How does a small protein hold on to a surface that is partly oily and partly charged? This site, on a PD(D/E)XK endonuclease domain-containing protein from Rhodobacterales, puts leucine and phenylalanine among acidic side chains, beside a proline-rich loop. Covering nonpolar groups pays, but burying an unpartnered charge costs. Nothing here was assayed: all structures and binding effects are model predictions.

Target: MVKDYKRYRVAQMGESLVVAELGRNGIVATSFSGNLPEADIVATCDGKTLLLQVKTMSGTSTHVKAEDLLDIELDFPKQTVTPKPALGNPDLIFVYVQLGDNLAGVKFYILTQLQLQEIIFDGYKNYLDKNDGERPRNKESKHASISIDQLANFEGNWDLIKERLGMPLDQT

Starting 80-residue minibinder: GMSPKIRKAFEIVYEASDEEDRKLLRELAEADKKGEKLSPSTAKRLYKGLFDFRRNTKDPEKKKAARRLLEYSQKPFNKN

Co-folded model of the target and the binder:
């Protein structure tokens, strides 16, 4: 109960921060308050729309549901992993929000679903390869996470959203 | 048809690939020429092959080319 409320509050903070920063970038955005599948925010400019998912990090990493991006086959005690070839919405944008200690410390990492799939696949595959195709302890674990180190190249990448909305990148 | 950017990416990956992967890439090119979709099994094998190619090379140009083909391979060739 208490942890569930904290997770809701943290998620809502991240979404609100993304909407605000989109506004700073000249982009109208609205967060969904209901049970809309597959998107937290719709961003719009000049009749074009873009769907965003927001993932909020209280620290420097967060959980990723690996099976959204990967096909994981268990052959106890081993696993095999392949990238899921159909991602549903390949244009879906992920915005990771690192909350930091205050508003000045907030950081944003913006990437495509394919770029997220690449990061998660490489990490998952590398981990299996280091242990002869096995997870170290729970052989059936499908746990995955993503860290700010893995997201570093996407920090402040608001231009990705601007390009997808057809906005000029050189005009401020 | 393939844009010049996608065609260049195709050439880069093709030249660096073994014959088995080249066959899959030729199927992609033929499907594009005919405006047809790849079979589900070919699409899956191609996608995995491109992922492995991207992962295994240290050449940034080859990584970029593979990413472009991955993005291209997810889009339908025909509209409904």
């Amino acid at each position: 109960m208490v942890k569930d409320y904290k997770r809701y509050r943290v998620a809502q903070m991240g979404e609100s921060l993304v909407v605000a920063e989109l506004g700073r970038n000249g982009i109208v955005a609205t967060s969904f308050s209901g049970n809309l599948p597959e998107a937290d925010i719709v961003a719009t400019c000049d009749g074009k729309t873009l769907l965003l998912q927001v993932k909020t990090m209280s620290g420097t990493s967060t959980h990723v549901k690996a099976e959204d991006l990967l096909d994981i086959e268990l052959d106890f005690p081993k696993q095999t992993v392949t990238p899921k070839p159909a991602l549903g919405n390949p244009d879906l944008i992920f915005v990771y929000v690192q909350l930091g200690d205050n508003l000045a410390g907030v950081k944003f990492y913006i990437l495509t679903q394919l770029q997220l799939q690449e990061i998660i696949f490489d990490g998952y595959k590398n981990y299996l390869d280091k242990n002869d195709g096995e997870r170290p302890r729970n052989k059936e674990s499908k746990h995955a996470s993503i860290s700010i180190d893995q997201l570093a190249n996407f920090e402040g990448n608001w231009d990705l959203i601007k390009e997808r909305l057809g906005m000029p990148l050189d005009q401020t | 048809g393939m844009s010049p950017k996608i065609r260049k990416a195709f050439e880069i990956v093709y030249e660096a690939s073994d014959e088995e992967d080249r066959k899959l890439l030729r199927e992609l090119a033929e499907a594009d020429k005919k405006g047809e979709k790849l079979s589900p099994s070919t699409a899956k094998r191609l996608y995995k092959g491109l992922f492995d190619f991207r992962r295994n090379t240290k050449d940034p140009e080859k990584k970029k080319a593979a990413r472009r083909l991955l993005e291209y391979s997810q889009k339908p060739f025909n509209k409904n």

Each mutant alters the incumbent, the best binder so far.

## Positions 44, 54 and 67

Binder Lys44 rests on target Pro85, while Arg54 and Arg67 form salt bridges with target Asp122 and Glu118, respectively. How do lysine 44 to tyrosine, arginine 54 to tryptophan and arginine 67 to histidine affect affinity?

Result: Predicted affinity decreases.

The binder shifts. Tyr44 keeps the proline contact, Trp54 and His67 reach target Leu114 and Gln115, and His67 hydrogen-bonds to target Thr112. These gains may not repay the lost arginine bridges, although new bridges form elsewhere.

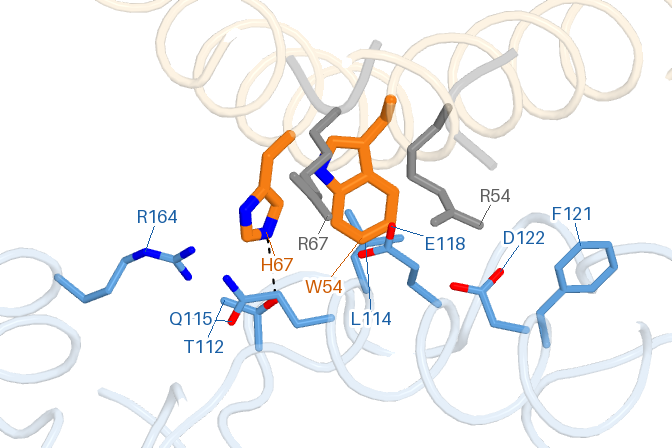
Arginine 67 to histidine and arginine 54 to tryptophan near target Leu114 and Glu118, with old side chains gray, new ones orange and target residues blue. Here and below, any dashes link polar atoms that lie close in one sampled model; the text goes by what most predictions agree on, which may be fewer bonds.

## Positions 19, 54 and 70

Binder Glu19 has no steady target contact, Arg54 pairs with target Asp122, and Leu70 touches target Leu114. What follows from glutamate 19 to proline, arginine 54 to tyrosine and leucine 70 to alanine?

Result: Improvement, as predicted. This mutant becomes the incumbent.

Tyr54 lies against target Leu114 and Glu118, Ala70 only grazes Leu114, and Pro19 stays uninvolved. The binder shifts, and its Lys63 pairs with target Glu118. A ring at 54 and less bulk at 70 may fit together around the target leucine.

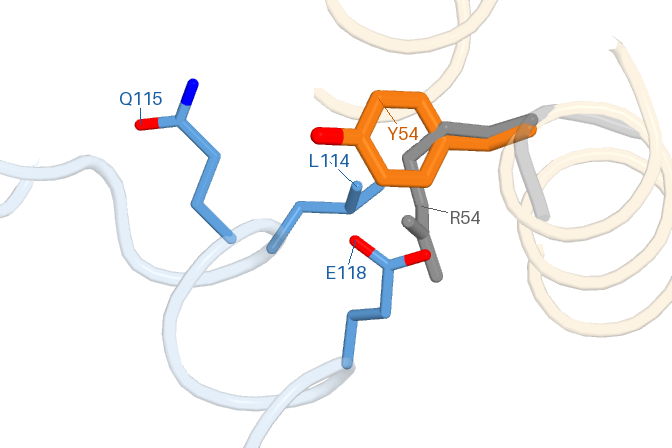
Arginine 54 to tyrosine near target Leu114 and Glu118, with the old binder overlaid on the new pose.

## Positions 51, 71 and 75

Binder Phe51 nestles among target Pro83, Gln117, Glu118 and Phe121. Binder Glu71 pairs with target Arg164, and Lys75 with target Asp91. Do phenylalanine 51 to tryptophan, glutamate 71 to isoleucine and lysine 75 to alanine enhance binding?

Result: No, predicted binding falls sharply.

The mutant cannot be placed reliably. Tryptophan may crowd the site, and neither salt bridge can survive.

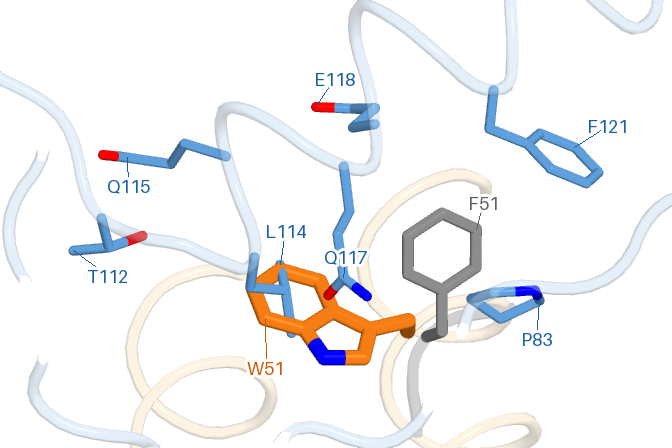
Phenylalanine 51 to tryptophan, overlaid on the incumbent's pose near target Pro83 and Phe121.

## Positions 48, 51 and 71

Binder Lys48 touches target Thr82, Phe51 meets target Phe121, and Glu71 pairs with target Arg164. Could lysine 48 to glutamate, phenylalanine 51 to leucine and glutamate 71 to isoleucine boost binding?

Result: No, they likely weaken it greatly.

No dependable pose emerges. Leucine lacks the ring's broad face, and glutamate adds negative charge near an acidic site; either could compound the missing bridge.

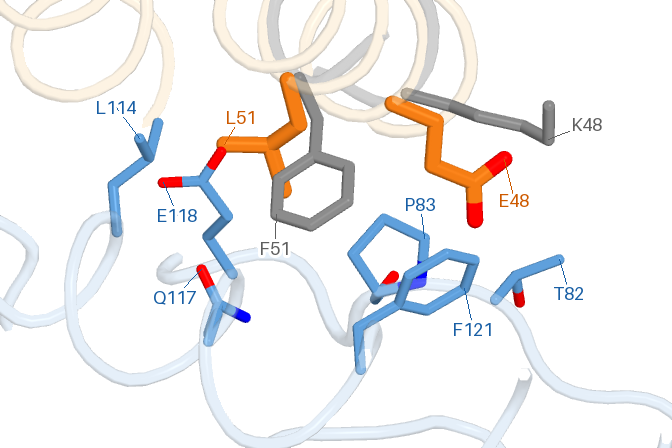
Phenylalanine 51 to leucine and lysine 48 to glutamate, overlaid on the incumbent's pose near target Thr82 and Phe121.

## Positions 67, 70 and 74

Binder Arg67 lies across target Thr112, Leu114 and Gln115, Ala70 skims Leu114, and Gln74 meets target Ala86, Leu87 and Pro90. Do arginine 67 to leucine, alanine 70 to glutamate and glutamine 74 to glutamate improve on the incumbent?

Result: No, the prediction is a large step backward.

Leu67 loses target Thr112, Glu74 loses target Leu87, and Glu70 presses against target Leu114. Placing new charges against nonpolar surface probably costs hydration without compensation.

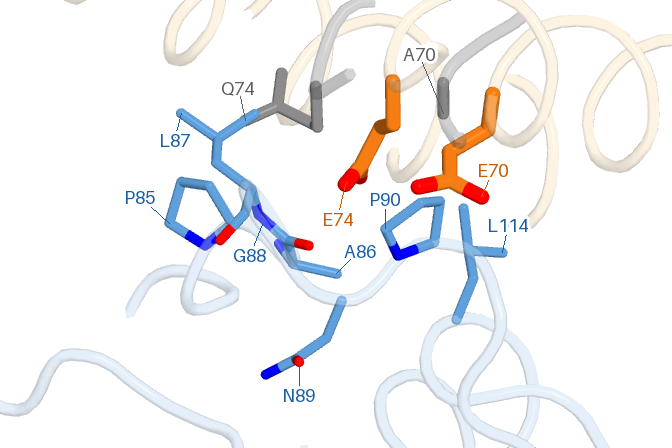
Glutamine 74 to glutamate and alanine 70 to glutamate near target Ala86, Pro90 and Leu114.

## Positions 43, 67 and 71

Binder Ala43 brushes target Leu87, Arg67 covers target Leu114, and Glu71 pairs with target Arg164. Should we prioritize alanine 43 to glycine, arginine 67 to serine and glutamate 71 to lysine?

Result: No, deprioritize them; computed binding drops steeply.

The pose is uncertain. Lys71 would face a like charge in target Arg164, and glycine may loosen the binder's third helix.

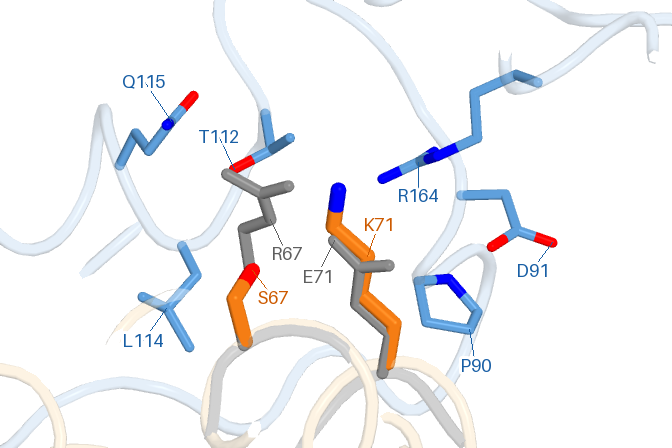
Arginine 67 to serine and glutamate 71 to lysine, overlaid on the incumbent's pose near target Leu114 and Arg164.

## Positions 51, 54 and 75

Binder Phe51 and Tyr54 flank target Glu118, while Lys75 pairs with target Asp91. What do phenylalanine 51 to valine, tyrosine 54 to histidine and lysine 75 to methionine do to affinity?

Result: Predicted affinity decreases greatly.

No trustworthy complex appears, even with binder Glu71 intact. Smaller side chains probably cover the target helix poorly, and methionine cannot form a salt bridge.

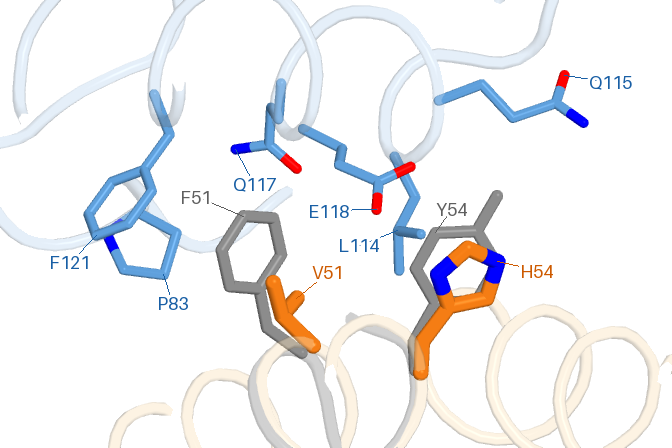
Phenylalanine 51 to valine and tyrosine 54 to histidine, overlaid on the incumbent's pose near target Glu118 and Phe121.

## Positions 44, 51 and 71

Binder Lys44 now pairs with target Asp71, Phe51 meets target Phe121, and Glu71 pairs with target Arg164. Which word describes the effect of lysine 44 to glutamate, phenylalanine 51 to methionine and glutamate 71 to tyrosine?

Result: Decline, predicted to be severe.

The model finds no convincing placement. Glu44 would repel target Asp71, and flexible methionine may substitute poorly for a rigid ring.

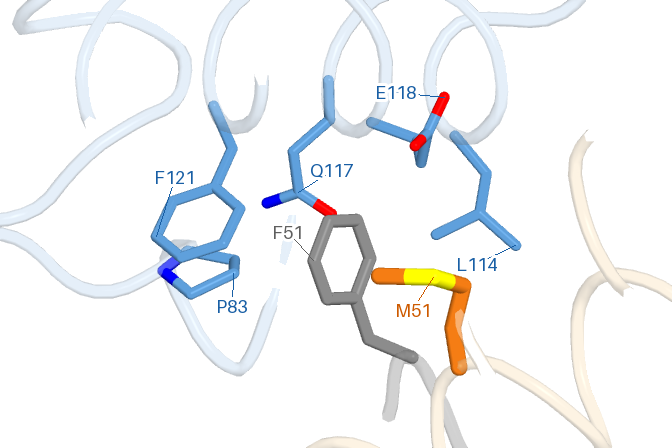
Phenylalanine 51 to methionine near target Pro83, Gln117 and Phe121.

## Positions 44, 71 and 74

Binder Lys44 and Glu71 bridge to target Asp71 and Arg164, respectively, and Gln74 lies along target Leu87. Is binding enhanced by lysine 44 to phenylalanine, glutamate 71 to phenylalanine and glutamine 74 to valine?

Result: No, modelled binding is much reduced.

Docking is unreliable despite binder Phe51 remaining, which suggests that extra hydrophobic surface cannot replace these polar side chains.

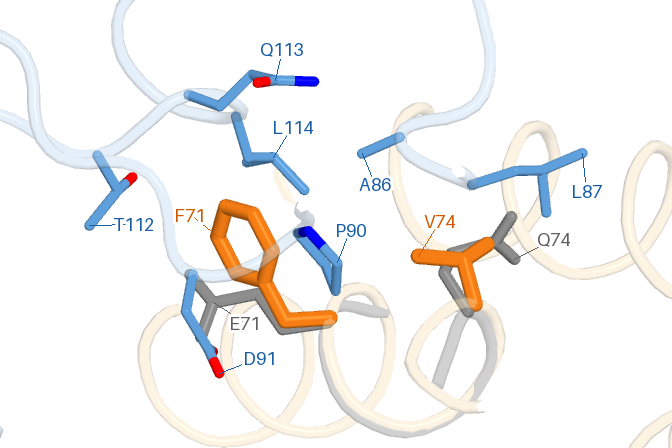
Glutamate 71 to phenylalanine and glutamine 74 to valine, overlaid on the incumbent's pose near target Leu87 and Pro90.

## Positions 47, 55 and 63

Binder Tyr47 hydrogen-bonds to target Gln117, Arg55 pairs with target Asp122, and Lys63 with target Glu118. Could tyrosine 47 to phenylalanine, arginine 55 to lysine and lysine 63 to glutamine strengthen binding?

Result: No, a large loss is expected.

The pose becomes doubtful. These conservative replacements remove a hydroxyl, a guanidinium group and a charge, any of which might help position the binder.

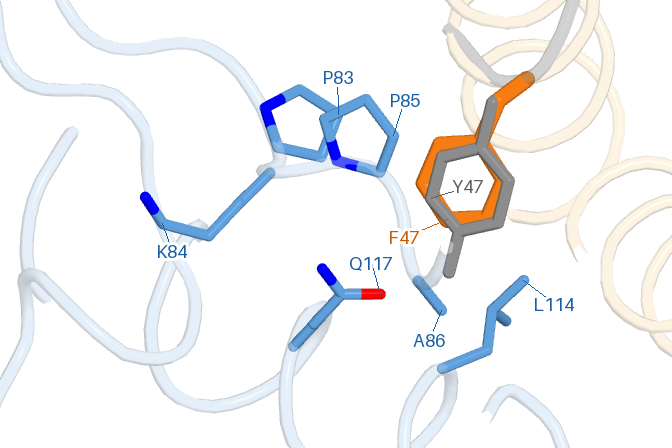
Tyrosine 47 to phenylalanine, overlaid on the incumbent's pose near target Pro85 and Gln117.

## Positions 48, 51 and 71 again

Binder Lys48, Phe51 and Glu71 contact target Thr82, Phe121 and Arg164, respectively. Would lysine 48 to asparagine, phenylalanine 51 to glycine and glutamate 71 to glutamine beat the incumbent?

Result: No, they are a major predicted setback.

No credible pose results. Glycine would leave a hole where the ring sat, and glutamine mimics glutamate's shape without its charge.

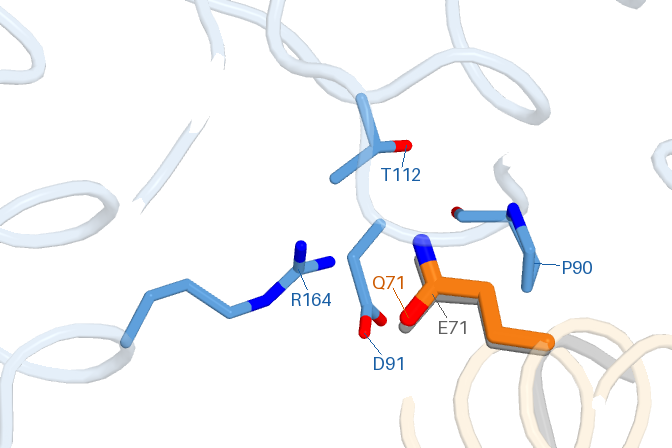
Glutamate 71 to glutamine, overlaid on the incumbent's pose near target Asp91 and Arg164.

## Positions 48, 67 and 68

Binder Lys48 touches target Thr82, Arg67 covers target Leu114 close to the like-charged Arg164, and Arg68 has no steady partner. Do lysine 48 to isoleucine, arginine 67 to alanine and arginine 68 to isoleucine deserve priority?

Result: Yes, predicted binding rises. This mutant becomes the incumbent.

Ile48 touches target Thr82 and Pro83, Ala67 just brushes target Leu114, and Ile68 makes no lasting contact. Binder Tyr47 regains target Pro83 and Lys84, and Phe51 regains target Leu114. Closer nonpolar packing and less repulsion may both help, though earlier mutants that also removed Arg67 lost ground.

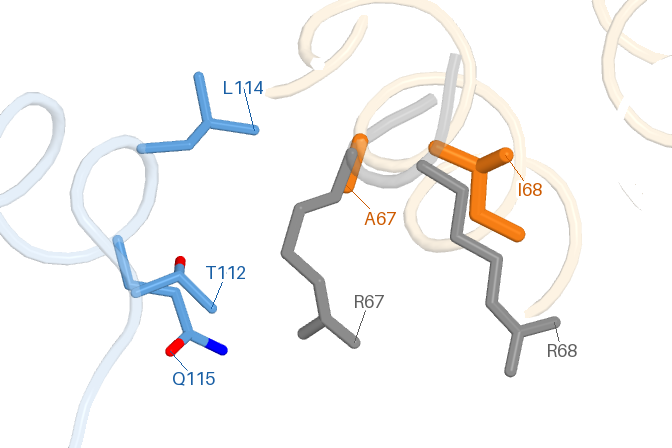
Arginine 67 to alanine and arginine 68 to isoleucine near target Thr112, Leu114 and Gln115.

## Positions 44, 54 and 74

Binder Lys44 pairs with target Asp71. Binder Tyr54 now hydrogen-bonds to target Glu118, and Gln74 to the backbone of target Ala86 and Leu87. How does affinity respond to lysine 44 to leucine, tyrosine 54 to tryptophan and glutamine 74 to serine?

Result: Computed affinity plunges.

The placement cannot be trusted. The lysine's charge and tyrosine's hydroxyl are gone, and serine is probably too short to reach the target backbone.

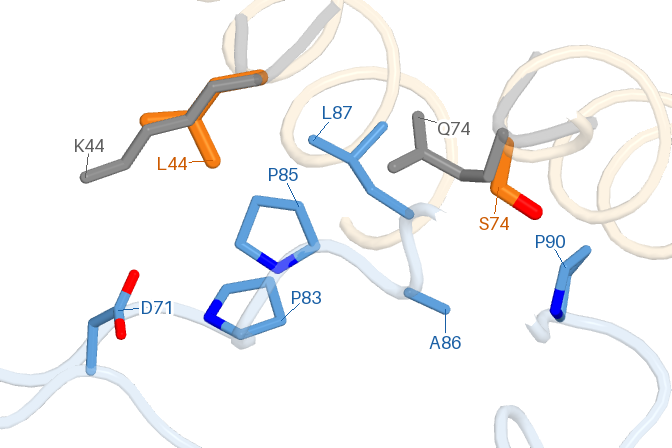
Glutamine 74 to serine and lysine 44 to leucine, overlaid on the incumbent's pose near target Asp71, Ala86 and Leu87.

## Positions 8, 49 and 50

Binder Lys8, Gly49 and Leu50 make no steady target contact. What change comes from lysine 8 to arginine, glycine 49 to alanine and leucine 50 to isoleucine?

Result: None, to a close approximation in the model. The incumbent stays.

The new side chains also stay off the target, which likely explains the tie, although binder Arg55 loses touch with target Glu118.

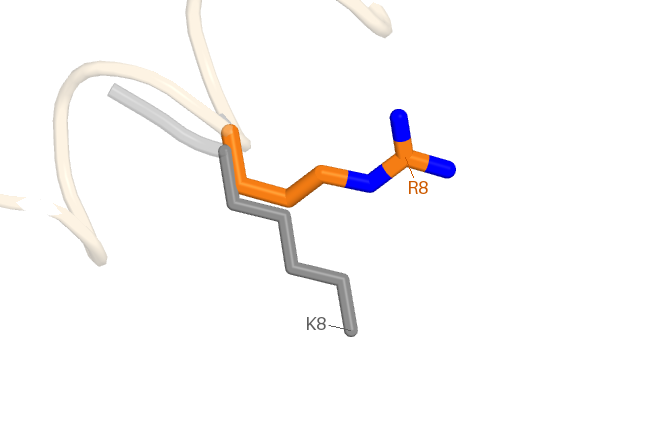
Lysine 8 to arginine, with no target residue close enough to draw.

## Positions 54, 63 and 71

Binder Tyr54 and Lys63 both engage target Glu118, and Glu71 pairs with target Arg164. Do tyrosine 54 to tryptophan, lysine 63 to methionine and glutamate 71 to glutamine enhance binding?

Result: No, predicted binding is far weaker.

The model cannot settle on a pose. Burying target Glu118 without these polar partners may be costly, and the bridge to target Arg164 goes too.

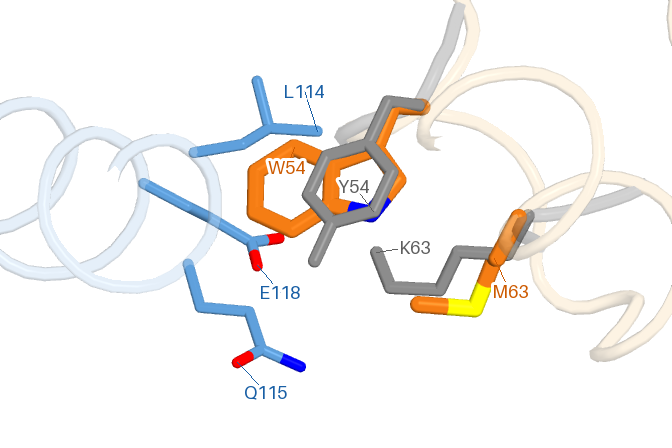
Tyrosine 54 to tryptophan and lysine 63 to methionine, overlaid on the incumbent's pose near target Leu114 and Glu118.

## What this target wants

The best design carries binder Pro19, Ile48, Tyr54, Ala67, Ile68 and Ala70. It has a confidently modelled interface and is predicted to bind far better than the start.

Final sequence: GMSPKIRKAFEIVYEASDPEDRKLLRELAEADKKGEKLSPSTAKRLYIGLFDFYRNTKDPEKKKAAAILAEYSQKPFNKN

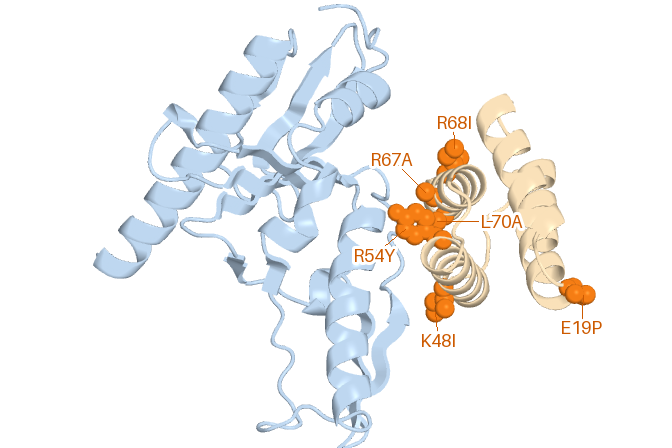
The final complex, with the target pale blue, the binder pale orange and side chains that differ from the start as orange spheres.

Replacements always came in groups, so each position's role is an inference. The predictions favor an aromatic center on the binder's third helix: Phe51 between target Pro83, Leu114 and Phe121, with Tyr47 and Tyr54 hydrogen-bonding to target Gln117 and Glu118. They also favor nonpolar Ile48 by target Pro83, small alanines at binder positions 67 and 70 by target Leu114, and neutral Gln74 against the target's loop backbone.

Around that center, they favor matched charges: binder Lys44 with target Asp71, Arg55 with target Asp122, Lys63 with target Glu118, Glu71 with target Arg164, and Lys75 with target Asp91.

They disfavor resizing binder Phe51, putting tryptophan at 54, adding acids at 70 and 74, and neutralizing or reversing those paired charges. Every mutant that replaced binder Phe51 or Glu71 was predicted to bind far worse.